# Mutating a minibinder against a bacterial NlpC/P60 domain

A tryptophan sits beside a tyrosine on a short helix of the target, a bacterial NlpC/P60 domain-containing protein. Around this aromatic pair lie several arginines and a loop rich in serine and glycine.

Target sequence: MMAAVMIALMAGCSSSPPRDRGWDGAPVFGSASRPDYDAERGEDVVRHALGYVGIPYRYGGNSAETGFDCSGLVWRVYRQATGITLPRDTYGISRTGIAIRSRELAPGDLVFFNTARRPYSHVGIYLGGDRFVHAPSSGGKVSVSRLSNRYWRHRFDGGRRIAF

Starting binder, 86 residues: HHFEDIEDLDKYNPDNPDDVEEMLHIFQDGVEILLRDPGLSAKEKKKRLKKMIKKLLKLVPELKENLEDMAEQNPEFAAAFYEVMQ

All structures and outcomes here are computed, so every statement about binding is a prediction rather than a measurement.

The binder's helix 2 lies across the aromatic pair, target Y151 and W152, while its helix 4 meets target S138 and G139. Each mutant is made from the best design so far, called the reference, and compared with it. Mutated residues always belong to the binder.

## D5P/D29F/N66R

D5, in a loop, grazes target R117, and N66 on helix 4 hydrogen-bonds to the backbone of target G139. D29 on helix 2 hydrogen-bonds to target Y151 and the A116 backbone, and forms a salt bridge with R155.

This mutant ranks far lower. The pose shifts, P5 and R66 find no stable contact, and F29 packs against target residues including P136, Y151 and W152. Losing the aspartate's polar network is a plausible cause, though the three mutations cannot be separated.

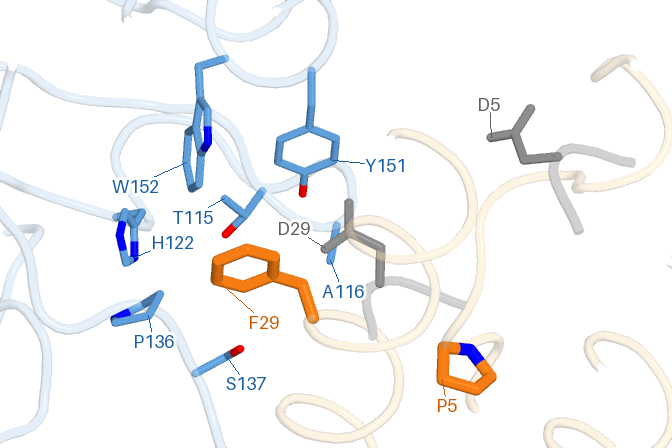
D29F and D5P, with old side chains in gray, new ones in orange and target residues, including A116, Y151 and W152, in blue. Dashes in these pictures mark polar contacts in a single prediction; the text follows the consensus of the predictions, so the two can differ.

## D69Q/Q73R

On helix 4, D69 rests on target G139. Q73 hydrogen-bonds to the backbone of target Y57 and Y59 and packs against R58 and S138.

The pair underperforms in silico. Q69 still rests on G139, but R73 trades the glutamine's contacts for packing on Y57 and a bond to the S137 backbone. Binder N66 also loses its hydrogen bond. Arginine may fit less well beside target R58, although either mutation could be responsible.

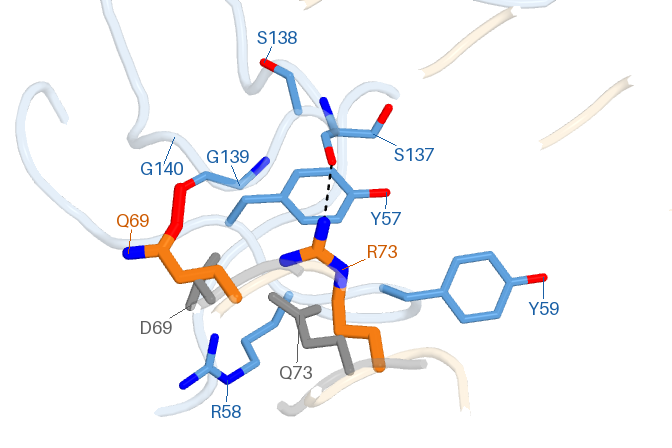
Q73R and D69Q with target Y57, R58, Y59 and S137 to G140.

## H25Q/E62D/N66E

H25 on helix 2 lies against target Y151 and W152. On helix 4, E62 has no lasting contact and N66 bonds to the target's G139 backbone.

Predicted affinity falls sharply. No reliable pose emerges, so there are no new contacts to interpret. Glutamine may cover the aromatic pair poorly, and glutamate cannot donate a hydrogen bond as asparagine can, but both explanations are conjecture.

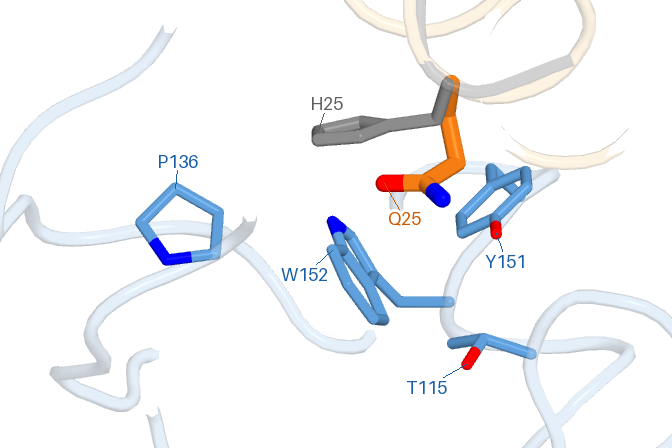
H25Q laid onto the earlier design's pose, with target T115, P136, Y151 and W152.

## D19N

D19 on helix 2 forms a salt bridge with target R150. Asparagine keeps its shape and removes its charge.

The mutation is expected to reduce affinity. N19 only brushes R150, and a new salt bridge from binder E4 to target R117 evidently does not compensate. In this design, R150 seems to benefit from the acidic partner.

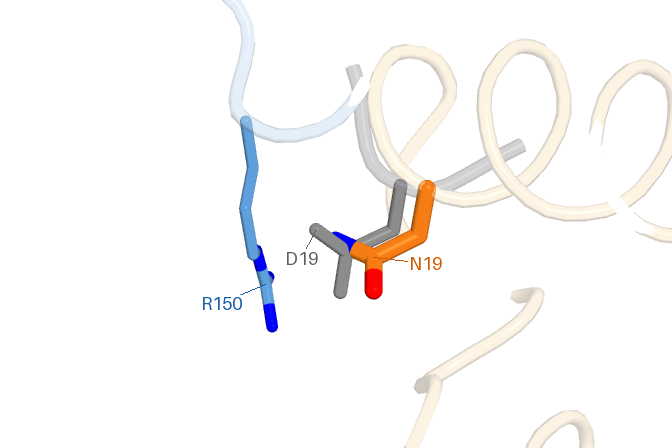
D19N beside target R150.

## D69A

D69 leans on target G139 with no salt bridge for its carboxylate. Alanine trims it to a methyl group.

This mutant outperforms in silico and becomes the reference. A69 packs against target S138, while binder Q73 gains a hydrogen bond to S138 and gives up its bond to Y57. A small, neutral side chain probably approaches this loop without the cost of stripping water from an unpaired charge.

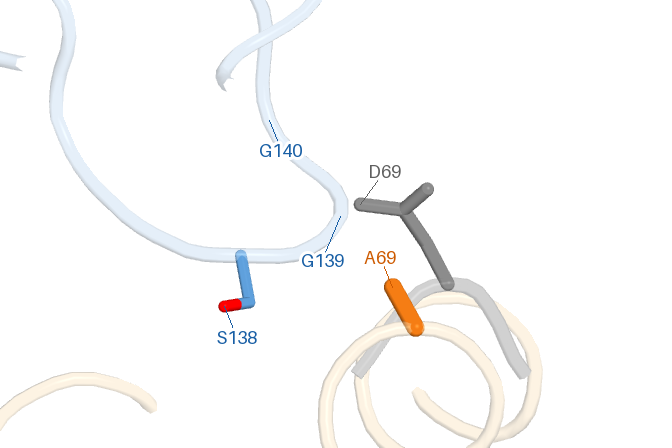
D69A with target S138, G139 and G140.

## E4D/D15N/H25M

The loop residues E4 and D15 have no persistent target contact. H25 packs against target Y151 and W152.

The combination is expected to enhance affinity, and all three mutations are carried forward. D4 and N15 stay clear of the target, M25 covers the same aromatic pair, and binder Q73 returns to the Y57 and Y59 backbone. Flexible, nonpolar methionine may mold to the rings better than histidine, but its contribution is not isolated.

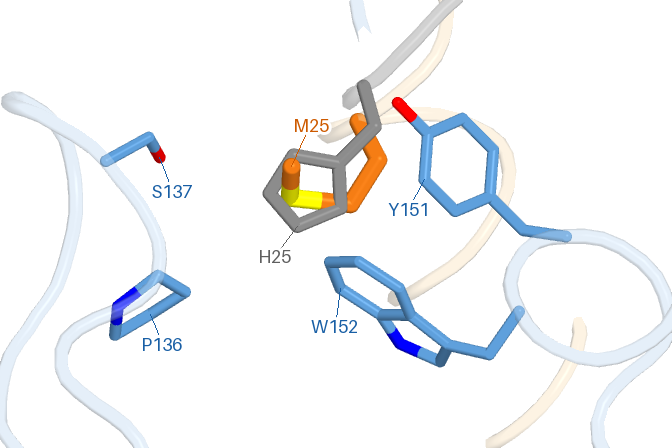
H25M with target P136, S137, Y151 and W152.

## N16D/E22A

N16 sits in a loop with no regular target partner. E22 on helix 2 packs against target R150 and Y151 and forms a salt bridge with R150.

The mutant ranks higher and is the new reference. D16 makes no stable contact, and A22 only skims target N149 and Y151. Elsewhere, binder F3 now packs against target N114 and R155, and the D4 backbone hydrogen-bonds to R155. These gains may outweigh the lost salt bridge, especially as binder D19 still pairs with R150.

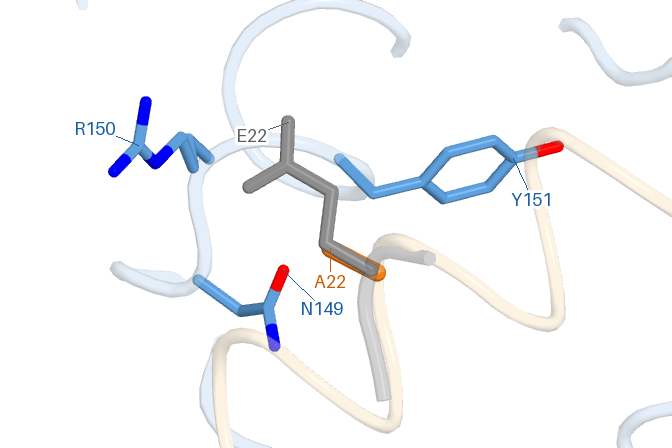
E22A with target N149, R150 and Y151.

## Y12N/R36H

Y12, in a loop, lies against target R150. R36 on helix 2 hydrogen-bonds to the target's A116 backbone and packs against R118, despite their like charges.

Together these mutations are expected to reduce affinity. N12 hardly reaches R150, H36 has no lasting contact, and binder F3 and D4 lose their hold. Both replacements are shorter, so lost reach may matter more than any relief of charge repulsion.

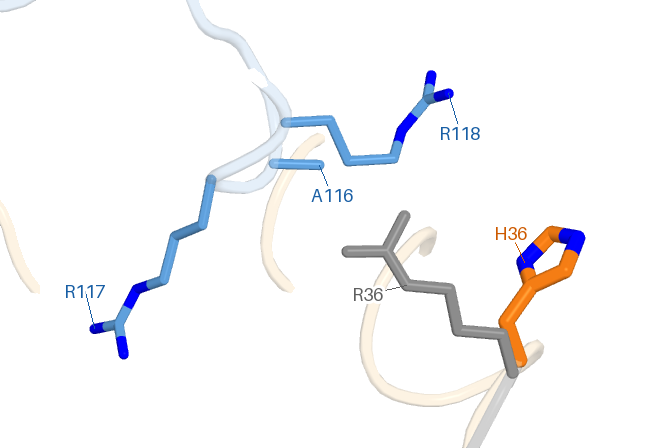
R36H with target A116, R117 and R118.

## D19Q

D19 still forms its salt bridge with target R150. Glutamine is neutral and one carbon longer.

The ranking is essentially unchanged, and the reference stays. Q19 makes no stable contact, but binder D4 takes up a salt bridge with R150 and Y12 hydrogen-bonds to it. This could explain the contrast with D19N, made in an earlier design: R150 may need a partner without needing it at position 19.

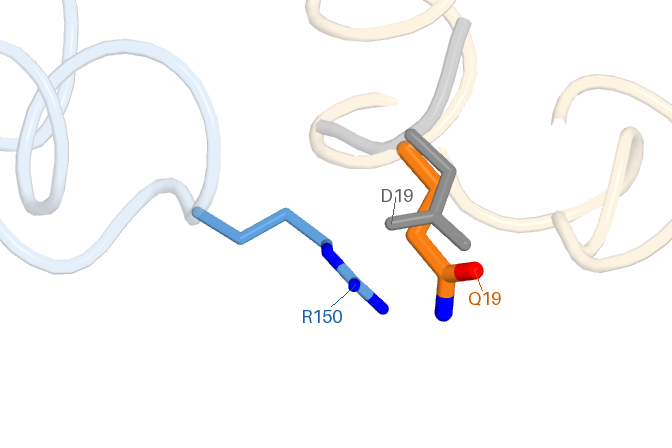
D19Q beside target R150.

## M70D

M70 on helix 4 packs against target S138. Aspartate puts a short, charged side chain in its place.

The mutant performs about the same in silico and is not kept. D70 hydrogen-bonds to S138 and the binder's K11 backbone bonds to target R150, while Q73 loses its contacts with Y57, R58 and Y59. Gains and losses may roughly cancel.

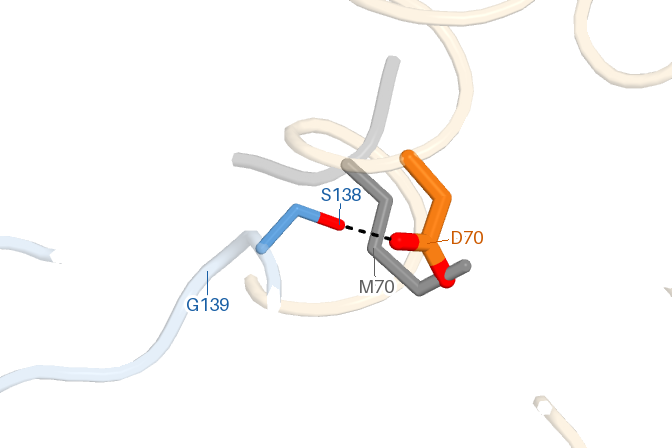
M70D with target S138 and G139.

## Y12D/D29F

Y12 rests on target R150. D29 packs against target T115, A116 and Y151, hydrogen-bonds to the latter two and pairs with R155.

This mutant underperforms by a wide margin in silico. D12 gains a salt bridge with R150, and F29 packs against T115, S137, Y151 and W152, but the aspartate's polar bonds are gone. Both mutants containing D29F rank far lower, suggesting that packing cannot replace those bonds, though D29F is never tested alone.

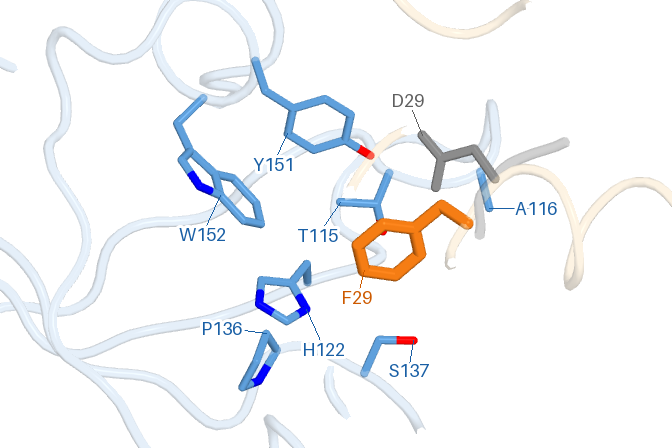
D29F with target T115, A116, S137, Y151 and W152.

## M25L/Q28R/R36S

Along helix 2, M25 packs against target S137, Y151 and W152, and Q28 hydrogen-bonds to S137. R36 contacts target A116 and R118.

The trio ranks lower. L25 keeps the aromatic pair but loses S137, R28 keeps the hydrogen bond, and S36 no longer holds the target. As with R36H, shortening position 36 accompanies a decline, but leucine's shape or the added charge at 28 could also contribute.

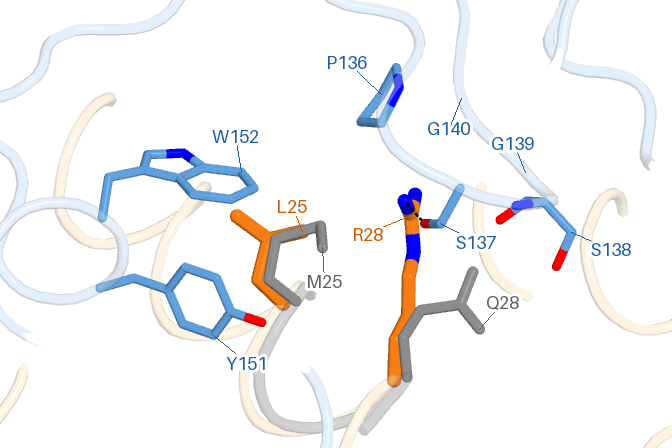
Q28R and M25L with target S137, S138, Y151 and W152.

## F3H/E21F

F3, in the N-terminal loop, packs against target N114 and R155. E21 on helix 2 hydrogen-bonds to target S145 and W152.

The pair is expected to reduce affinity greatly. H3 keeps the packing and adds a bond to the target's H154 backbone, whereas F21 lies against P136 and W152 without the glutamate's hydrogen bonds. That makes position 21 the likelier cause.

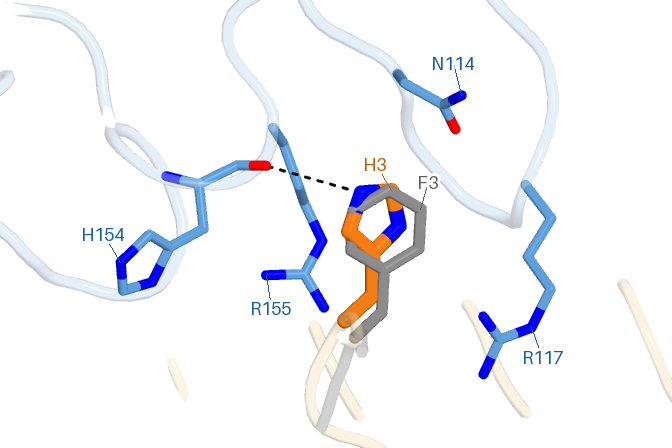
F3H with target N114, R117, H154 and R155.

## E21W

Here only E21 changes, exchanging the carboxylate that bonds to target S145 and W152 for a large indole.

The mutant ranks far lower. W21 packs against target G140 instead, and binder D18 and D19 rearrange, losing the salt bridge to R150. The bulky ring probably both forfeits the hydrogen bonds and disturbs this end of helix 2.

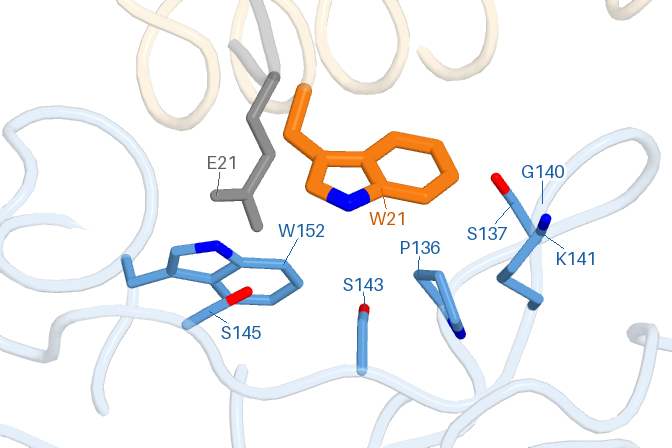
E21W with target P136, G140, S145 and W152.

## L24N/Q28A

On helix 2, L24 lightly touches target G139, and Q28 hydrogen-bonds to target S137.

Predicted affinity holds about level, and the reference is retained. N24 and A28 both just graze S137, binder M25 gains packing on target P136, and N66 loses its hydrogen bond. The bond from Q28 appears dispensable, at least in this combination.

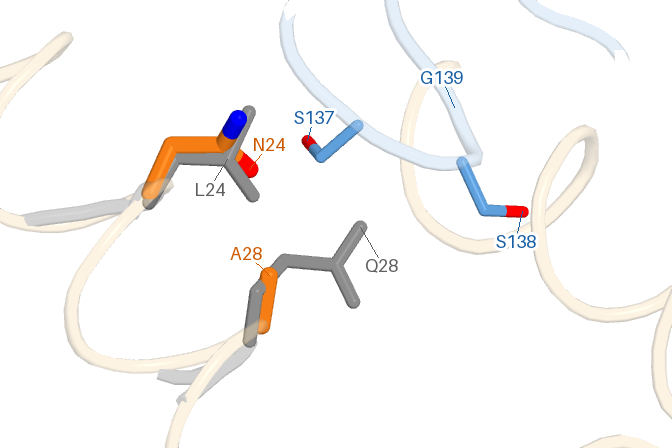
Q28A and L24N with target S137, S138 and G139.

## E21S

E21 bridges target S145 and W152. Serine is also polar, but much shorter and uncharged.

The mutant underperforms in silico. S21 makes no stable contact, and binder F3 and D4 lose interactions too. Since both small and bulky replacements rank lower, the likely requirement is a hydrogen-bond acceptor with glutamate's reach.

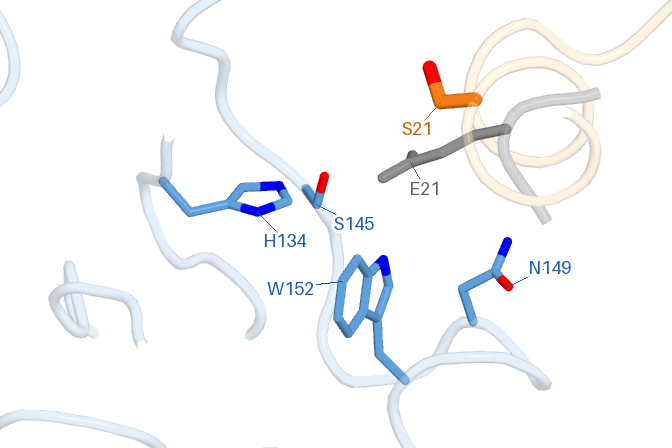
E21S with target H134, S145, N149 and W152.

## The final design

The best design is the reference established by N16D/E22A, carrying E4D/D15N/N16D/E22A/H25M/D69A in all. It ranks far higher than the start, and its interface is predicted with confidence.

Final sequence: HHFDDIEDLDKYNPNDPDDVEAMLMIFQDGVEILLRDPGLSAKEKKKRLKKMIKKLLKLVPELKENLEAMAEQNPEFAAAFYEVMQ

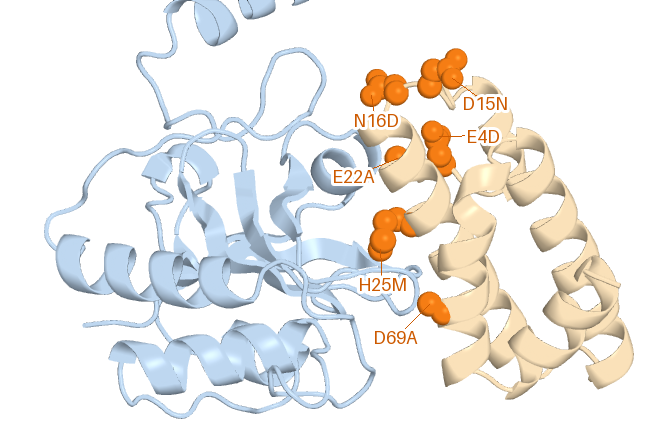
The final complex, with the target in pale blue, the binder in pale orange and side chains that differ from the start as orange spheres.

## What this target wants

The predictions favor a helix 2 that combines nonpolar cover with well-placed acids. M25 and I26 cover the target's aromatic patch. Glutamate at 21 reaches target S145 and W152, the requirement best supported by single mutations. Aspartate at 29 links target A116, Y151 and R155, although its evidence comes from combined mutations.

Around that core, the models favor an acidic partner for target R150, from binder position 19 or possibly 4, and a small neutral residue at 69 against the serine and glycine loop. More tentatively, they favor keeping Y12 on target R150, R36 reaching target A116, and Q73 along the backbone of target Y57 and Y59. Positions 22, 24, 28 and 70 appear more forgiving.

The predictions argue against aromatic rings at 21 or 29 and against shortening 21 or 36. Added packing at this site seems a poor trade when it displaces well-placed hydrogen bonds.